# Mutating a nanobody against the protease Prp

Partway along a helix of Prp, the ribosomal processing cysteine protease of Leptonema illini, sits a glycine: a spot with no side chain, amid leucines and charged residues. This surface is the target for a nanobody, whose variants are each built on the best design so far and compared with it. Every structure and every change in binding described here is computed, not measured.

Target sequence (possibly one domain of the protein): MIEISLRSDSEGRLTELQATGHAGLAVKGNDILCAAVSALLENLAAGLSEVVKAAEVRRDGDELRILIRPEAATELLCGTTLLTLKRLQSQHPDRIRITIQPELS

Starting nanobody: QVQLVESGGGLVRPGGSLRLSCAASGSISEFNTVGWYRQAPGKQRELVARIFLFWLEYYADSVKGRFTISRDNAKNAVYLQMNSLKPEDTAVYYCNARNLASPDNNYWGQGTQVTVSS

Modelled complex:
Amino acid sequence: MIEISLRSDSEGRLTELQATGHAGLAVKGNDILCAAVSALLENLAAGLSEVVKAAEVRRDGDELRILIRPEAATELLCGTTLLTLKRLQSQHPDRIRITIQPELS
Amino acid sequence: QVQLVESGGGLVRPGGSLRLSCAASGSISEFNTVGWYRQAPGKQRELVARIFLFWLEYYADSVKGRFTISRDNAKNAVYLQMNSLKPEDTAVYYCNARNLASPDNNYWGQGTQVTVSS
């Protein structure tokens, strides 16, 4: 199960993305879905942290965590990635779970 | 440019329902993000619900489970279904449409009054 968890601020802008289960299947190296999700998340992480320079990326084992300082560019990058992840989830509802955590005010 | 016009507001008793509509003069499909905001007298405008980048729905904690945002690109409209209304929901409700990729694309409606009173 690939788990993607989102947090947002009081204006609904994304402040955190946490993902697990997308890279832990390296033993199964042939899992096309895990490879696709991993590529999308790594592209997002690079775009947010290296191009927009508005995020901190943390990796710990199977966990990827992106802490986001929200602005228009971060919302656009996150949105394009989440659009594609949502399409993958629709095709594989038993493999991908996307959740929104309660707002932290 | 684009004009947004809200409708469907009114007076309703607690526990009632209303459906707000937002009609756009231009194509709403050009706006990847739409939302409903509200402003009570003496308070700042607050986000109520948003469809982010065509699909990702956000709801303020005070309205979760009671309100539903939707959009219909074919009808060029955005909607807010409001159920189980409370006096605390009394406010002017504003429609917002924006395209995050274009800095000039952020449009607001004039607002529609919702009053929840016993």

Residues are numbered sequentially along each chain, not by an antibody scheme. The glycine is the target's Gly79, and the site extends from its helical surroundings to neighboring strands and loops.

## 1. Phe52 to Asn

The nanobody's Phe52, in CDR2, rests against the target's Glu75 and Gly79. Changing it to Asn gives a predicted loss of binding, and the complex can no longer be modelled with confidence. A flat ring can lie close to a helix at a glycine, and a small polar amide probably covers that surface poorly.

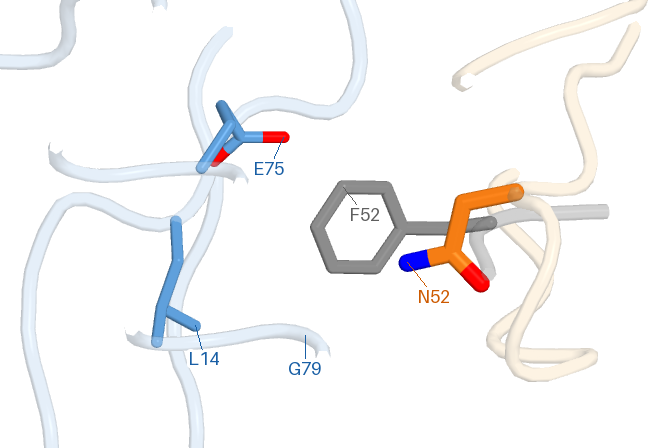
Phe52 to Asn beside the target's Leu14, Glu75 and Gly79, with the old side chain gray, the new one orange and target residues blue. Each close-up shows one of several predicted models, with close polar atoms joined by dashes; some don't hold up in repeat predictions, and the text doesn't count them.

## 2. Phe52 to Asn, Trp55 to Gly

The same mutation is paired with the removal of Trp55, a CDR2 side chain lying against the target's Leu82 and Lys86. Computed binding goes down, with no reliable placement of the nanobody. Since Asn52 is unfavorable by itself, this says little about Gly55.

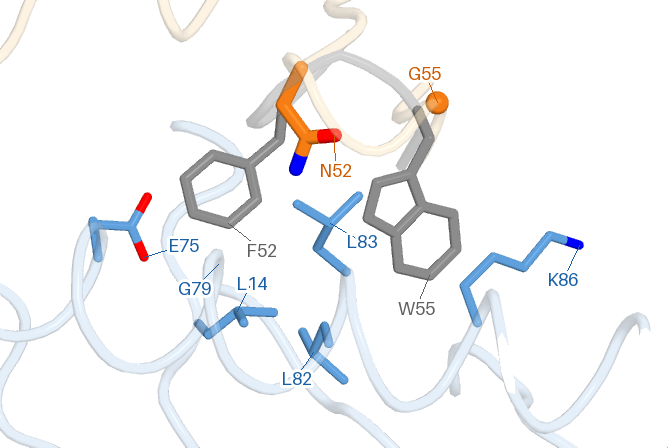
Phe52 to Asn and Trp55 to Gly, laid onto the earlier design's pose near the target's Glu75, Gly79, Leu82 and Lys86.

## 3. Arg98 to Val

Arg98, in CDR3, makes no lasting contact with the target. With Val in its place, predicted binding is essentially unchanged. Val does not engage the target either, which suggests that the interface depends little on this charge. The starting nanobody remains the best design so far.

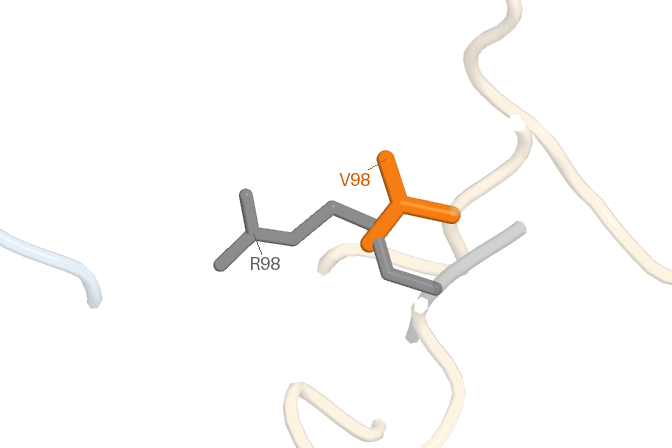
Arg98 to Val, with no target residue near enough to draw.

## 4. Trp55 to Ile, Tyr58 to Phe

Both positions are in CDR2. Trp55 covers the target's Leu82 and Lys86, while Tyr58 touches Gly12 and hydrogen-bonds to Glu103 in the target's loops. Together the mutations are predicted to boost binding, and both are carried forward.

Ile55 now meets the target's Leu83. Phe58 gives up the hydrogen bond but adds the target's Ser8 and Ile100 to its Gly12 contact. Meanwhile the nanobody's Leu56 leaves that isoleucine and takes over Leu82 and Lys86. A better overall fit of nonpolar side chains may explain the result, though neither mutation can be credited separately.

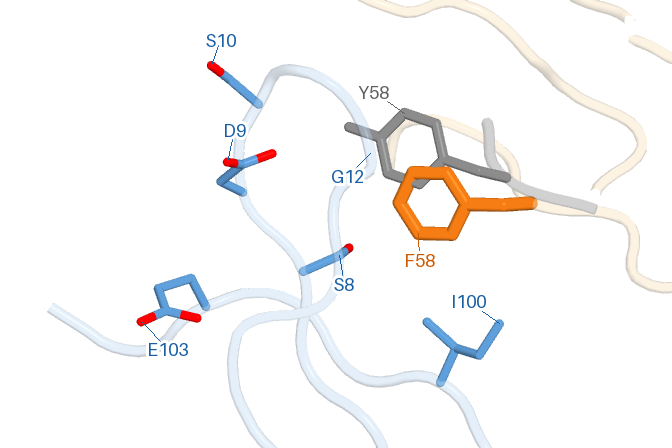
Tyr58 to Phe among the target's Ser8, Gly12, Ile100 and Glu103.

## 5. Arg50 to Leu, Leu53 to Thr, Leu100 to Ile

In CDR2, Arg50 forms a salt bridge with the target's Glu75 and a hydrogen bond to the backbone of its Gly12, and Leu53 sits on the target's Gly79. Leu100, in CDR3, only grazes the target's Leu76. The trio brings a predicted loss, and the binding mode becomes uncertain. Leucine can make neither of Arg50's polar interactions, which is a plausible cause, but the other mutations may contribute.

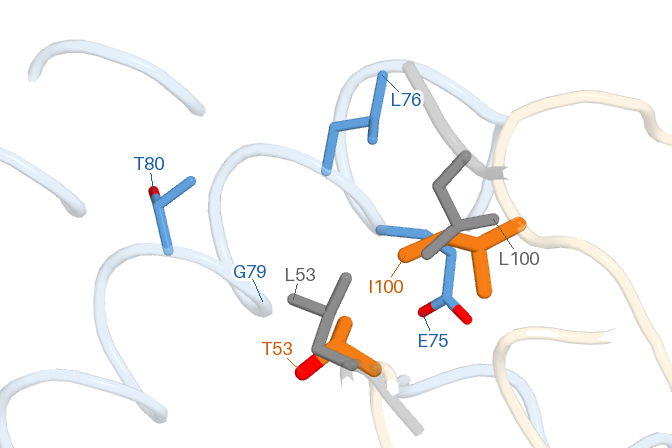
Leu53 to Thr and Leu100 to Ile near the target's Glu75, Leu76, Gly79 and Thr80.

## 6. Phe52 to Asp, Leu53 to Ile

These neighbors both contact the target's Gly79, and Phe52 also touches its Glu75. Computed binding falls, and no trustworthy arrangement of the chains emerges. Asp would remove the ring and put a negative charge near the target's glutamate, making it the likelier culprit. The effect of Ile53 cannot be read from this pair.

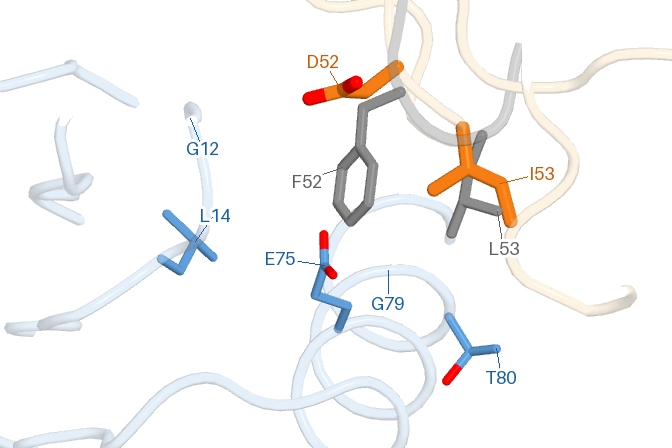
Phe52 to Asp and Leu53 to Ile near the target's Leu14, Glu75 and Gly79.

## 7. Arg50 to Tyr, Phe52 to Leu

Arg50 links the target's Gly12 and Glu75, and Phe52 lies against Glu75 and Gly79. Replacing both is predicted to diminish binding and leaves the docking unresolved. Tyr cannot form a salt bridge, and Leu, although hydrophobic, lacks the flat face of Phe. Either difference could be responsible.

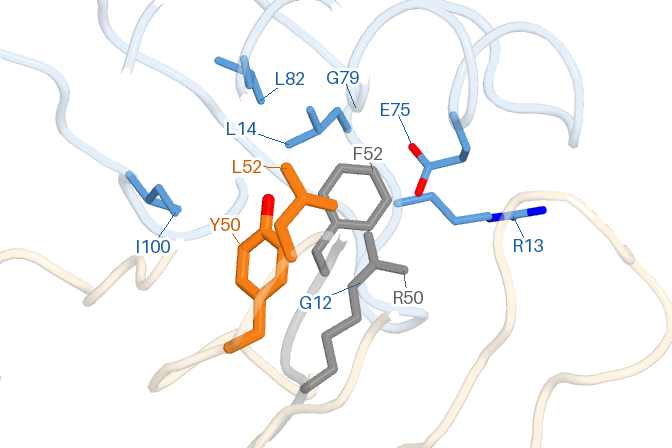
Arg50 to Tyr and Phe52 to Leu near the target's Gly12, Leu14, Glu75 and Gly79.

## 8. Ala101 to Tyr

Ala101, in CDR3, just brushes the target's Leu76. Tyr here produces a large predicted loss, with no dependable model of the complex. The ring may be too bulky for the space beside the helix, or it may disturb the shape of CDR3. A light contact need not mean there is room to grow.

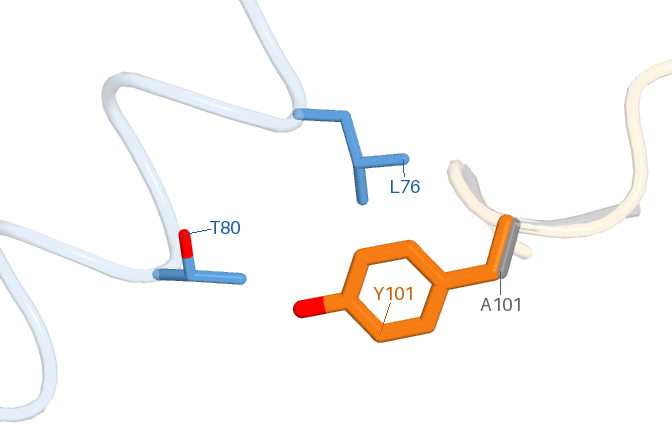
Ala101 to Tyr, laid onto the earlier design's pose beside the target's Leu76 and Thr80.

## 9. Phe52 to Ile, Leu53 to Pro, Ala101 to Val

Phe52 and Leu53 cover the target's Gly79, with Phe52 also on Glu75, while Ala101 lightly touches the target's Leu76. Computed binding drops, and the nanobody's position is again in doubt. The missing ring, proline's constraint on the CDR2 backbone and the added bulk at 101 are all possible reasons.

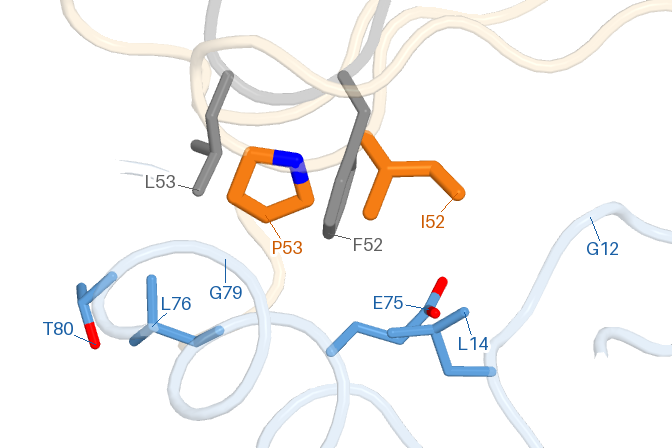
Phe52 to Ile and Leu53 to Pro near the target's Leu14, Glu75, Leu76 and Gly79.

## 10. Leu53 to Lys

Here Leu53, which rests on the target's Gly79, is changed alone. The outcome is a predicted loss, without a convincing bound structure. Lys brings a charge that is costly to withdraw from water, and this largely nonpolar stretch of helix probably offers little in return.

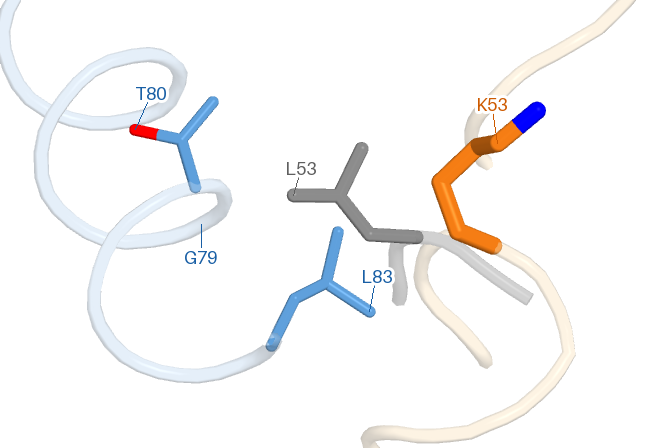
Leu53 to Lys facing the target's Gly79, Thr80 and Leu83.

## 11. Leu53 to Ile

The same leucine over the target's Gly79 is exchanged for its isomer, which branches closer to the backbone. Computed binding goes up, and this variant becomes the best design so far.

Ile53 keeps Gly79 and also reaches the target's Leu83. The nanobody's Phe52 picks up the target's Leu14 and Leu82, and Phe58 also meets Leu14, so the new shape seems to let CDR2 settle more snugly. This strengthens the suspicion that Asp52 caused the loss in variant 6.

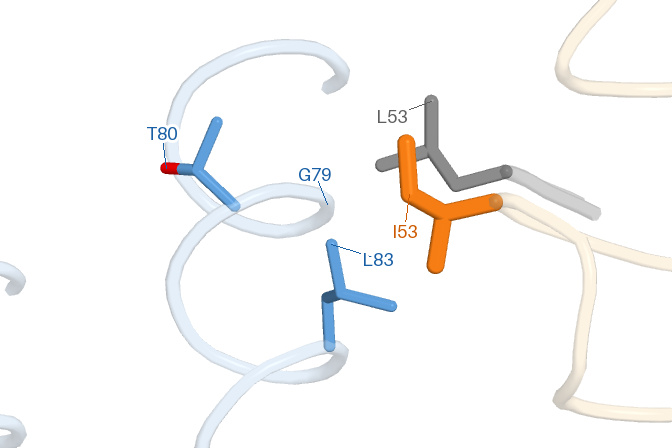
Leu53 to Ile facing the target's Gly79, Thr80 and Leu83.

## 12. Ile55 to Asp, Ala101 to Ile

Ile55 now leans on the target's Leu83 and Lys86, and Ala101 skims its Leu76. This pair is predicted to diminish binding sharply.

Asp55 hardly reaches Leu83 and forms no salt bridge with Lys86. Ile101 does pack against Leu76, and the nanobody's Leu56 gains Leu83. However, the nanobody's Leu47, Phe52 and Ile53 lose the target's Glu11, Leu14 and Leu83, respectively. A charge beside a leucine, extra bulk at 101, or both may unseat the wider interface.

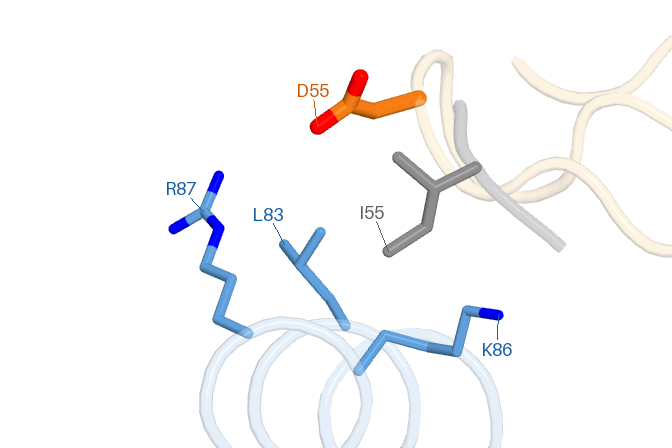
Ile55 to Asp near the target's Leu83, Lys86 and Arg87.

## 13. Ile55 to Gly, Ala101 to Leu, Asp104 to Gly

Ile55 contacts the target's Leu83 and Lys86, Ala101 is at the edge of its Leu76, and Asp104 in CDR3 has no regular partner on the target. Computed binding falls steeply, and the complex cannot be placed reliably. Enlarging residue 101 is again a suspect, although two new glycines could also loosen the loops.

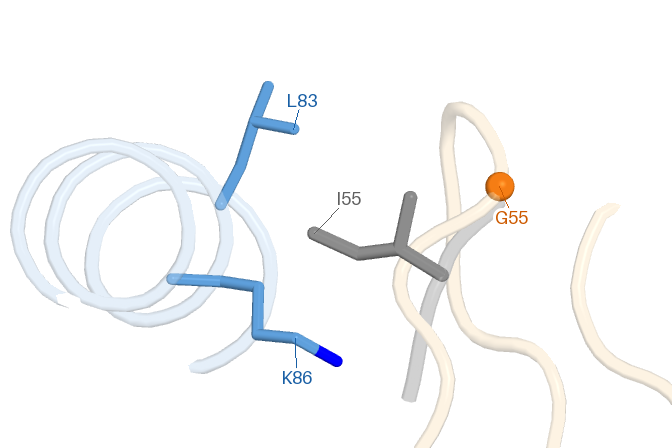
Ile55 to Gly beside the target's Leu83 and Lys86.

## 14. Phe54 to Ala

Phe54 lies in CDR2 but has no persistent contact with the target. Trimming it to Ala gives a predicted loss. Ala54 makes no steady contact either, and the nanobody's Leu100 loses its touch on the target's Leu76. The contacts do not readily explain this result; an indirect effect on loop shape is possible.

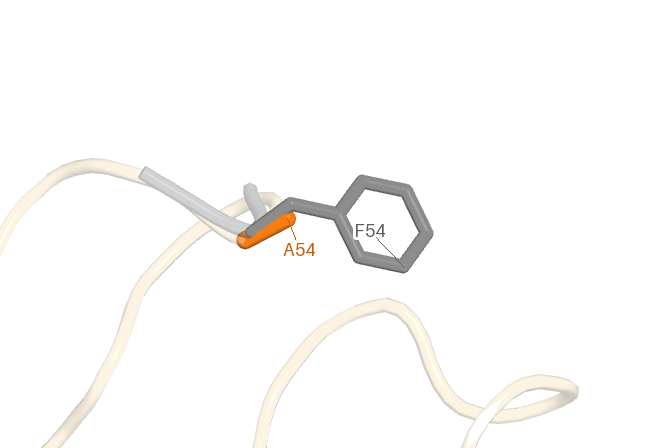
Phe54 to Ala, with no target residue within drawing range.

## 15. Phe52 to Pro, Glu57 to Tyr

Phe52 by now touches the target's Leu14, Glu75, Cys78, Gly79 and Leu82, whereas Glu57 in CDR2 only grazes the target's Ile100. A large predicted loss follows, and the nanobody shifts on the target.

Pro52 scarcely reaches the target's Gly12 and Glu75, and Tyr57 finds no steady partner. In the framework, Tyr37 and Leu47 lose their hydrogen bonds to the backbone of the target's Glu11 and Ser10. New contacts, from Ile53 and Ala101 to the target's Leu76 and from Phe58 to its Gly12, apparently do not compensate. Removal of the central ring is the likeliest cause, though it is not isolated here.

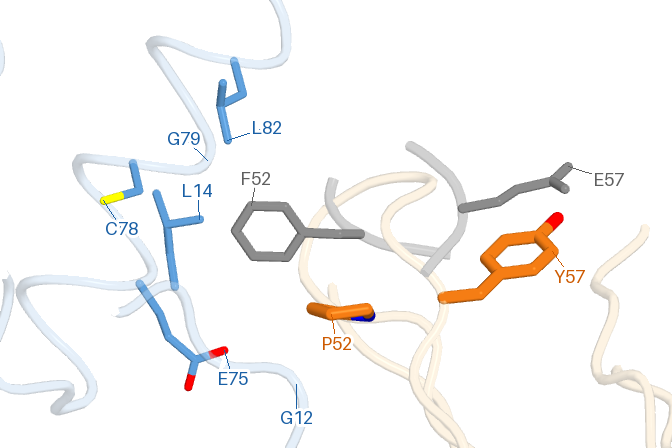
Phe52 to Pro and Glu57 to Tyr near the target's Leu14, Glu75, Cys78, Gly79 and Leu82.

## 16. Phe54 to Ala, Ile55 to Gly, Pro103 to Gly

Of these nanobody residues, only Ile55 steadily touches the target, at Leu83 and Lys86; Phe54 and the CDR3 residue Pro103 do not. The combination yields a predicted gain, and all three mutations are kept.

Ala54 now lies against the target's Leu83 and Lys86, while neither new glycine makes a steady contact. Ala101 firms up on the target's Leu76, although Phe52 loses the target's Leu82 and Ile53 its Leu83. Because Ala54 alone is unfavorable, its value depends on the accompanying mutations. Gly55 may let the loop turn so that Ala54 faces the helix, but Gly103 could matter too.

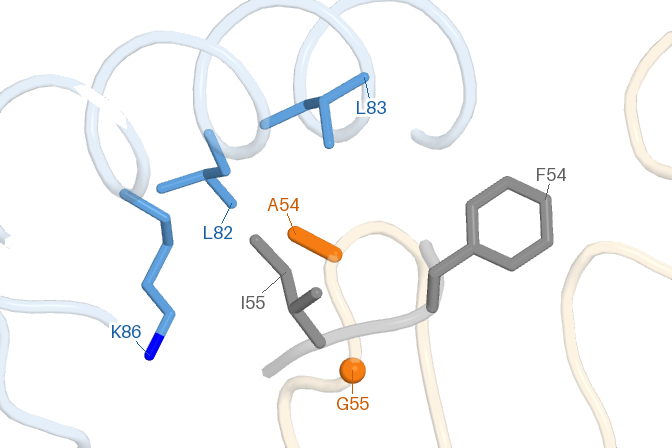
Phe54 to Ala and Ile55 to Gly beside the target's Leu82, Leu83 and Lys86.

## What this target wants from a binder

Variant 16 is the best design overall, carrying Leu53 to Ile, Phe54 to Ala, Trp55 to Gly, Tyr58 to Phe and Pro103 to Gly. It is predicted to bind far better than the starting nanobody, with moderate confidence in the modelled interface.

Final nanobody: QVQLVESGGGLVRPGGSLRLSCAASGSISEFNTVGWYRQAPGKQRELVARIFIAGLEFYADSVKGRFTISRDNAKNAVYLQMNSLKPEDTAVYYCNARNLASGDNNYWGQGTQVTVSS

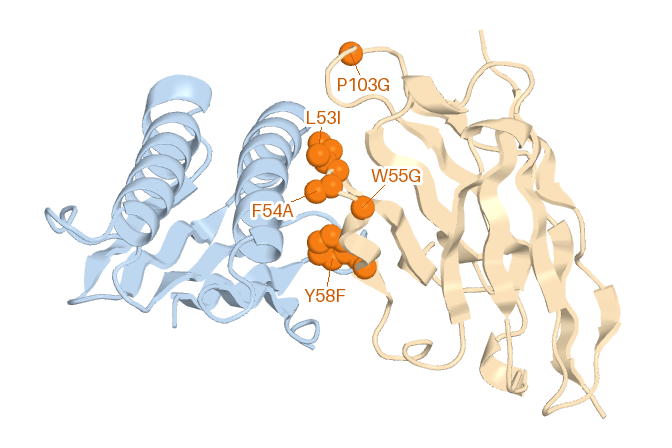
The final complex, with the target pale blue, the nanobody pale orange and side chains that differ from the start as orange spheres.

The predictions favor a hydrophobic CDR2 fitted around the target's Gly79. Phe52 supplies a ring against the target's Leu14, Glu75 and Gly79, and Ile is preferred to Leu at 53. Ala54 and Leu56 cover the target's Leu82, Leu83 and Lys86, while Phe58 meets its Ser8, Leu14 and Ile100. In CDR3, Leu100 and a small Ala101 lie against the target's Leu76.

Polar contacts border this core. Arg50 pairs with the target's Glu75 and the backbone of Gly12, and the framework's Tyr37, Leu47 and Asp61 hydrogen-bond to the backbone of the target's loops. These framework residues are never varied, and Asp61 carries a like charge close to the target's Glu103.

The predictions weigh against a polar residue at 52, a charge at 53 and bulk at 101. Every variant that replaces Arg50 or Phe52, or enlarges Ala101, fares worse, though most carry other mutations too. At 54 and 55, small residues are favored only in combination, here with Gly103, so those positions are best judged together.